# A helical minibinder against a two component regulator propeller

We start with a 68-residue minibinder that lays two helices against its target, a two component regulator propeller from the Bacteroidota/Chlorobiota group.

The target, possibly one domain of the full protein: MNELNMSKDKTNEMRNTIVAIAIALLTANALEAQNPQWKVYNTGNSGLPGDLVGSLAVDIDCDNKNIIWIGTGLKTPGITKFDGQNWTYFDSSFFGFSFSAVSISIDTKKNLWIGTNKGLLKFYNNIWTIFDTSNSDIPTNFALYLHITKGDTILIGSPAYGKWYFEFDGFSNWKIIDPKMFPS

The starting binder: SKEAVSVTKSMISSIRESAKTVTEVLEEYIKSPGVTDKSRNELKFILKAYKKKTKEDISFLKEMIKNA

Predicted starting complex, target first:
């Protein structure tokens, strides 16, 4: 926070923090128990549950059709793929945990990157990988907003728990952009 | 701070660019005779939810800039 916010009424600063946490919790913890109907959202199903987070990305590939990736997290956590004909679900039982997919981006190497409240997900060549605080040096599991640079550096914003921005090289190196490196 | 504002603006720009591309693809599928009526209805719900989420994300990030 800049000095103006710090010098204001402590009630306003606390309110802003509570609002940011509430937004993150609404996108991350609006989870419902597994539903057998959710697991049958394959081809021919009536569609997604009615409570969608709305994070999406499109893989436009010179070799094939446009693929839509949809992240959900309110009532049916998981990732859904639509390829123009078929709906494929990757739910909490597939991943072994529930999460909210807040952002989805595709890099120049066709890696799918998904920002979640449980870490950073990667999909490439039919392999799903999770980077979380138990298995990597990711600064926080709240890897929410993504921006991928032209050089495929992944910038991650986690505003719900402070104004942290951090970088990931897509492999193993994490770098925190220290809030003190942002002069007010 | 200057760097935090710059990064946040980049994220807003990225969201806007993605939203344009995603919306175009969704609308193409919604209009396509090659998708089933069930899929078309689901894509319509998805597009509506996506537009709302996009507006909310941009608004939140703009508020972060205002408070930086």
């Amino acid at each position: 926070m800049n000095e103006l916010n710090m010098s204001k009424d402590k009630t306003n600063e606390m309110r802003n923090t509570i609002v940011a946490i509430a937004i993150a919790l609404l996108t991350a913890n609006a989870l419902e128990a597994q539903n057998p109907q959710w697991k049958v959202y394959n081809t021919g199903n009536s569609g997604l549950p009615g409570d969608l987070v709305g994070s999406l990305a499109v893989d436009i590939d010179c070799d094939n059709k446009n693929i839509i990736w949809i992240g959900t997290g309110l009532k049916t956590p998981g990732i859904t793929k639509f390829d123009g004909q078929n709906w494929t679900y990757f739910d909490s039982s597939f991943f072994g945990f529930s999460f909210s997919a807040v952002s989805i981006s595709i890099d120049t190497k066709k890696n799918l990157w998904i920002g979640t409240n449980k870490g950073l997900l990667k999909f490439y060549n039919n392999i799903w990988t999770i980077f979380d605080t138990s298995n990597s040096d990711i600064p926080t599991n709240f890897a929410l907003y993504l921006h991928i640079t032209k050089g495929d550096t992944i910038l991650i914003g986690s505003p719900a728990y402070g104004k942290w921005y951090f970088e990931f090289d897509g492999f193993s190196n994490w770098k925190i952009i220290d809030p003190k490196m942002f002069p007010s | 701070s200057k760097e935090a504002v710059s990064v946040t603006k980049s994220m807003i720009s990225s969201i806007r660019e993605s939203a344009k591309t995603v919306t175009e693809v969704l609308e193409e599928y919604i209009k396509s005779p090659g998708v089933t009526d069930k899929s078309r209805n689901e894509l319509k719900f998805i597009l509506k939810a996506y537009k709302k989420k996009t507006k909310e994300d941009i608004s939140f990030l703009k508020e972060m800039i205002k408070n930086a």

Every structure and binding effect here comes from computation, not measurement.

Along the binder's first helix, V7, T8 and M11 gather around target Y165, while V22, V25, L26 and Y29 cover a largely hydrophobic surface including target V58, I68 and F82. Along the second, S39, E42, L43 and I46 surround target W87, and D57 and F60 meet target Y145. Each candidate makes one substitution in the running best, initially this design.

## 1. Y29->V

With Y29->V, the binder is predicted to hold the target far more loosely. This first-helix tyrosine rests against target I68, F82 and G84 and hydrogen bonds to the backbone of target N66. With valine, no reliable binding arrangement emerges. Plausibly, a short side chain without a hydroxyl can do neither job.

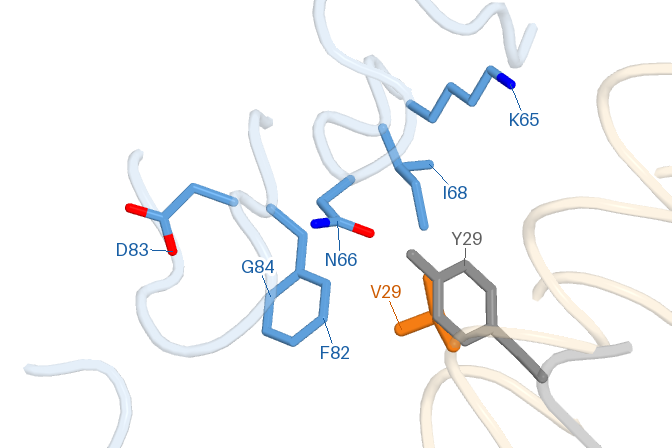
Y29->V, with the old side chain gray, the new one orange, and target residues including N66, I68 and F82 blue. Only one of the repeated predictions is pictured each time, with dashes for its possible hydrogen bonds; some don't hold up in repeat predictions, and the text doesn't count them.

## 2. E28->Q

The binder with E28->Q is predicted to outbind the running best. At this first-helix position, glutamate and glutamine both merely graze target N66, but the binder shifts and its Y29 now leans on N66 too. Removing a negative charge may help this region settle. We carry Q28 forward.

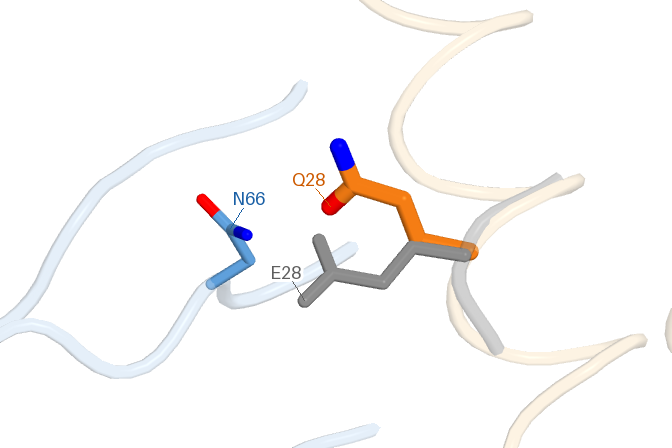
E28->Q beside target N66.

## 3. S10->G

What S10->G produces is tighter predicted binding. In the running best, this first-helix serine has no consistent partner, whereas glycine hydrogen bonds through its backbone to target H147. Perhaps removing the side chain allows a closer approach.

As the binder moves, its E3 meets target I177, its Y29 hydrogen bonds to the backbone of target K65, and its F60 reaches target P49. We keep G10 alongside Q28.

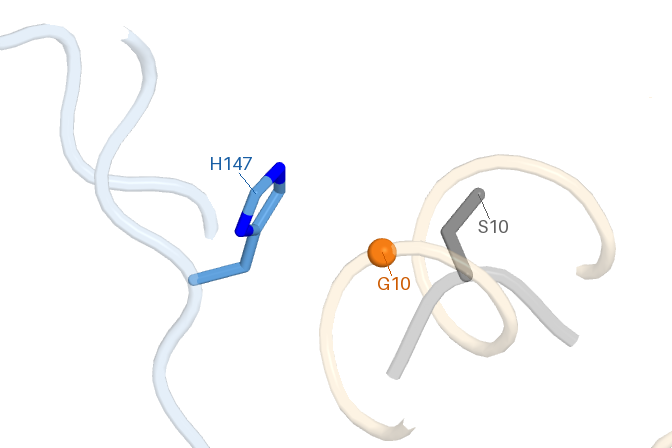
S10->G beside target H147.

## 4. F45->Y

The F45->Y variant is expected to bind less avidly than the running best. From the second helix, phenylalanine lies against target W38, K39 and Y41. Tyrosine leaves that patch and only brushes target L48 and G50, while binder T21 loses target I60. The added hydroxyl may be awkward to accommodate among those aromatic neighbours, and F45 stays.

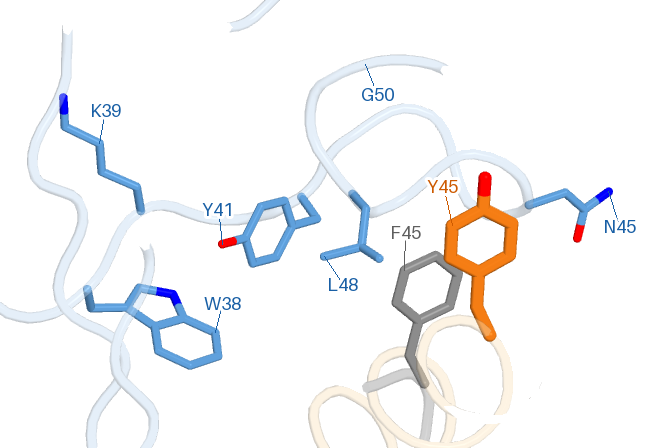
F45->Y among target W38, K39, Y41, L48 and G50.

## 5. S18->Q

Relative to the running best, S18->Q makes the modelled interaction neither appreciably stronger nor weaker. The first-helix serine hardly reaches target D59. The longer glutamine lies against it, hydrogen bonding to it and to the backbones of target V58 and I104.

However, the binder shifts and its G10 loses the bond to target H147. Gains and losses may cancel, especially as polar groups must give up water to pair. We retain S18.

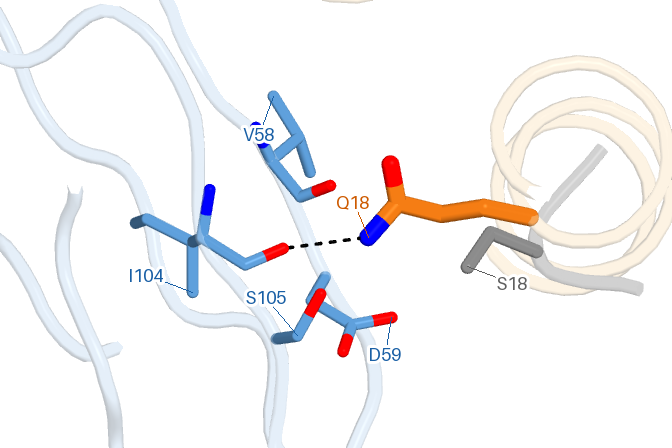
S18->Q with target V58, D59, I104 and S105.

## 6. S1->Y

With S1->Y, the binder is predicted to hold the target more loosely. Serine, in the loop that begins the chain, nestles against target D178 and hydrogen bonds to it. Tyrosine offers only a backbone hydrogen bond, suggesting that a small polar side chain fits this aspartate better. S1 remains.

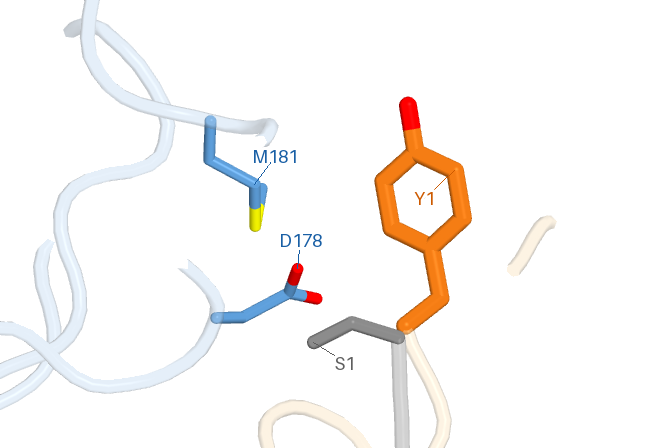
S1->Y near target D178 and M181.

## 7. K53->A

The binder with K53->A is expected to underperform the running best by a wide margin. This second-helix lysine leans on target L56, while alanine just skims target V53 and G54. The binder repositions, and its S1 loses the bond to target D178. Lysine's long hydrocarbon stem probably supplies packing that a methyl group cannot.

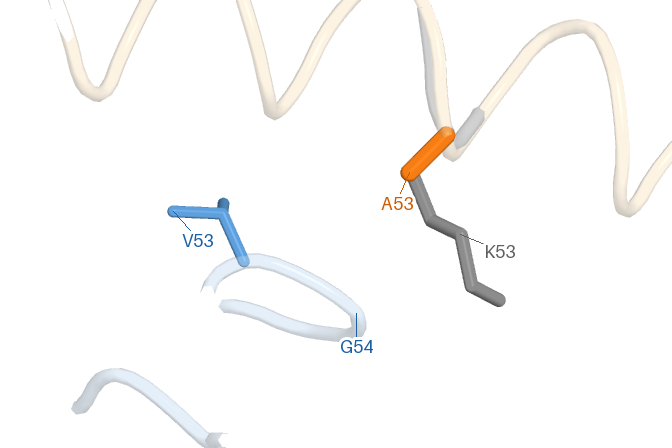
K53->A near target V53 and G54, with the old binder laid onto the new pose.

## 8. F60->E

What F60->E produces is much weaker predicted binding. The second-helix phenylalanine sits against target P49 and P159, and with glutamate the binder cannot be placed with confidence. Proline rings make good partners for aromatic faces, so a charged carboxylate is presumably a poor replacement.

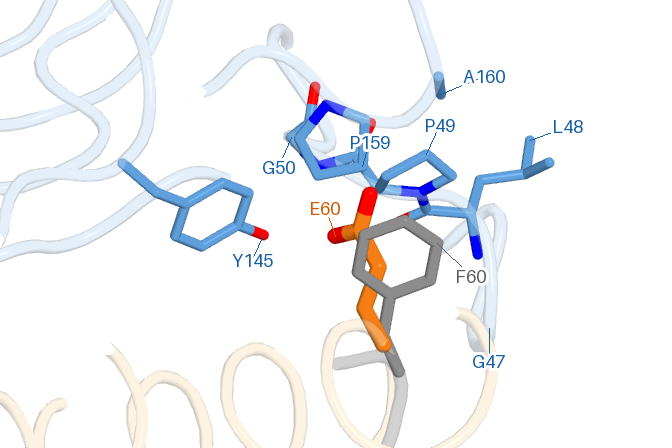
F60->E near target P49, Y145 and P159, with the variant laid onto the earlier design's pose.

## 9. M11->Q

The M11->Q variant is expected to bind far less avidly than the running best. Methionine, on the first helix, fits against target Y145, I156 and G157. Glutamine contacts target H147 instead, and in the shifted complex binder V22 leaves target D59 and I60. Since the side chains are similar in length, polarity is the likely problem.

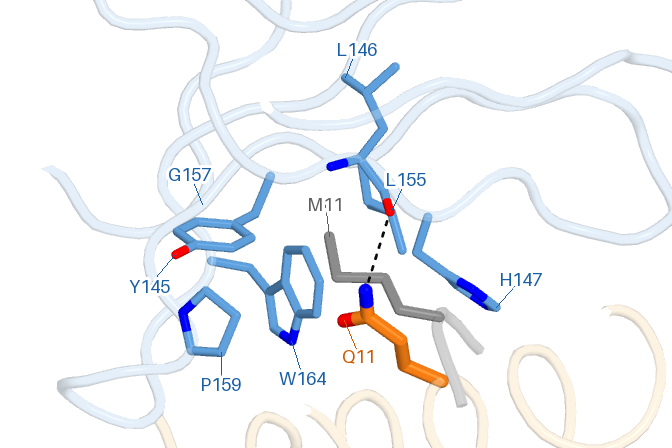
M11->Q among target Y145, H147, L155 and G157.

## 10. F60->Y

Relative to the running best, F60->Y makes the computed interaction much weaker. The ring gives up target P49 and P159 to lie against target A160 and hydrogen bond to its backbone. Far away, binder S1 loses its bond to target D178. Being aromatic is apparently not enough here, and satisfying the hydroxyl may draw the binder out of position.

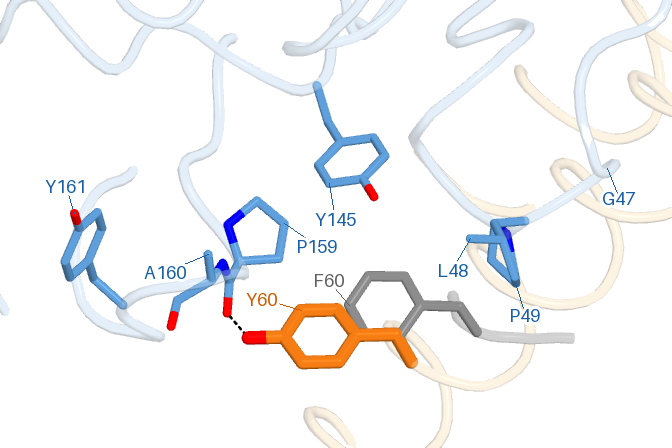
F60->Y with target P49, P159 and A160.

## 11. F45->T

With F45->T, we get a looser predicted hold on the target. Threonine finds no lasting partner where phenylalanine covers target W38, K39 and Y41, and binder T21 again loses target I60. Taken with the tyrosine result, this suggests a preference for a large, wholly nonpolar side chain.

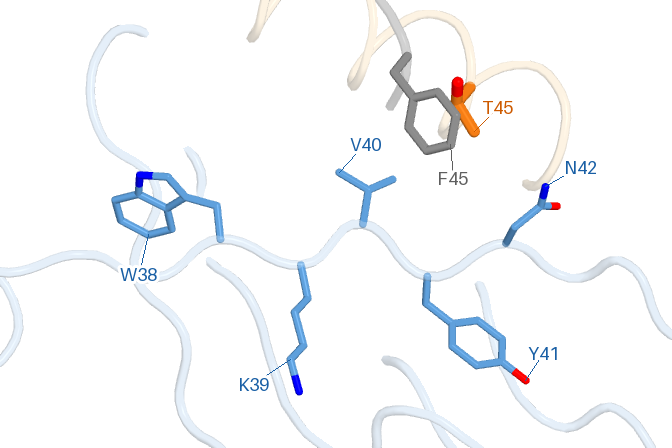
F45->T beside target W38, K39 and Y41.

## 12. G10->R

The binder with G10->R is predicted to fall far short of the running best. The backbone bond to target H147 disappears, and arginine makes only glancing contact with target H147 and L155 as the binder shifts. Glycine thus outperforms both serine and arginine, which fits the idea that the helix needs a close approach here.

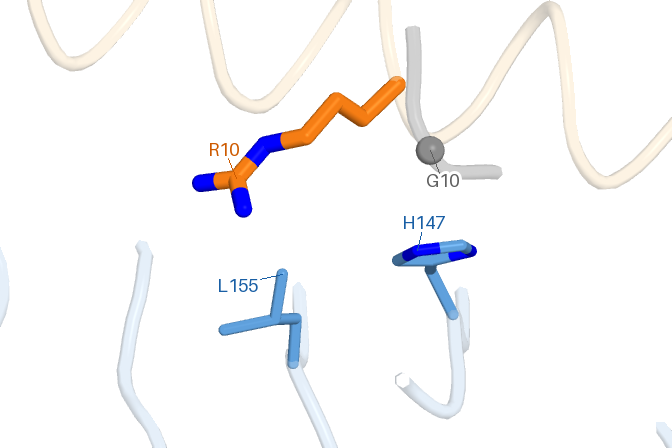
G10->R beside target H147 and L155.

## 13. L61->R

What L61->R produces is far weaker modelled binding. Both side chains reach target Y145 from the second helix, so that contact alone does not explain it. Elsewhere, binder S14 loses its hydrogen bond to target H147, and binder V22 slides from target D59 and I60 to L56 and A57. The longer, charged residue may unsettle the whole arrangement.

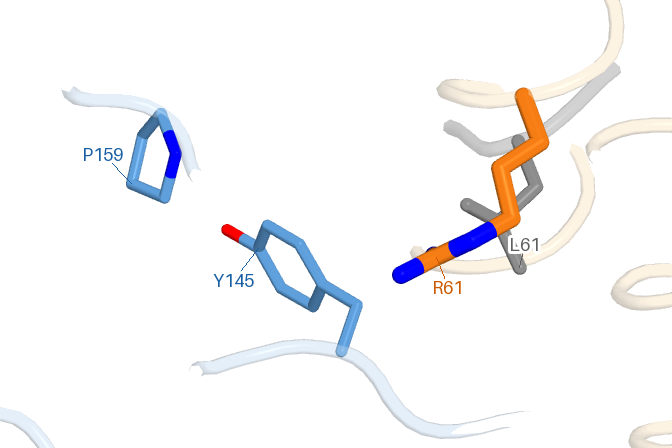
L61->R near target Y145 and P159.

## 14. I46->L

The I46->L variant is expected to bind less avidly than the running best. The second-helix isoleucine touches target W38 and W87. Leucine meets target I70 instead, and neighbouring binder F45 also loses W38. These side chains are hydrophobic isomers, so the position of the branch probably matters.

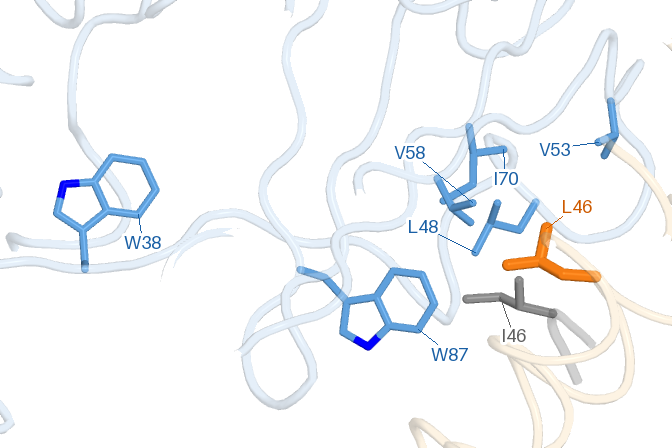
I46->L among target W38, I70 and W87.

## 15. Y50->V

Relative to the running best, Y50->V makes the predicted interaction much weaker. This second-helix tyrosine rests on target V58. Valine keeps that contact and adds target L56, so local contacts give no explanation. But the binder shifts, and hydrogen bonds from its G10 to target H147 and its Y29 to target K65 vanish. The larger ring may help set the binder's orientation.

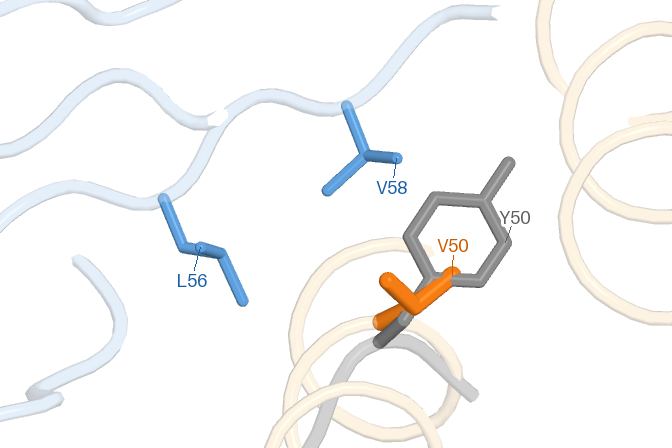
Y50->V beside target L56 and V58.

## What this target wants from a binder

The overall best carries S10->G + E28->Q and is predicted to bind far better than the starting design, with a confidently modelled interface.

Its sequence: SKEAVSVTKGMISSIRESAKTVTEVLEQYIKSPGVTDKSRNELKFILKAYKKKTKEDISFLKEMIKNA

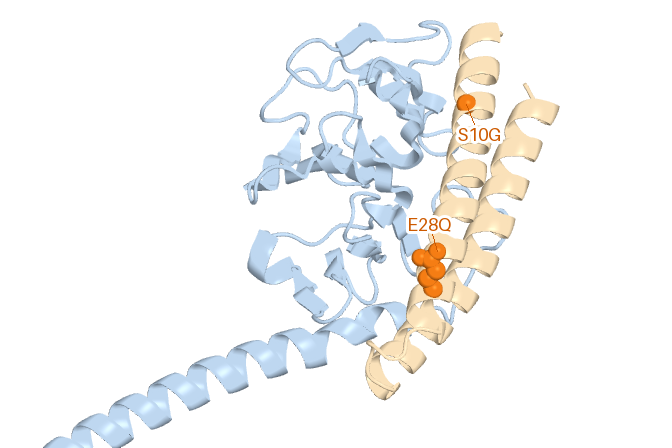
The final complex, with the target pale blue, the binder pale orange, and S10->G + E28->Q marked by orange spheres.

On the binder's first helix, the predictions favor glycine at position 10 beside target H147, hydrophobic methionine at 11, neutral glutamine over glutamate at 28, and tyrosine at 29, which combines ring packing with hydrogen bonds to the target backbone. At position 1, they prefer a small serine against target D178.

On the second helix, they favor phenylalanine at 45 for target W38 and Y41, isoleucine at 46 for the target's tryptophans, and phenylalanine at 60 for its prolines. They also support a bulky tyrosine at 50, a long lysine at 53 and a nonpolar leucine at 61.

The predictions argue against shrinking binder positions 29, 45, 50 or 53, enlarging 1 or 10, and adding polarity at 11, 45, 60 or 61. Extra hydrogen bonds, as at position 18, need not improve predicted binding, so judge each substitution by what happens across the whole interface.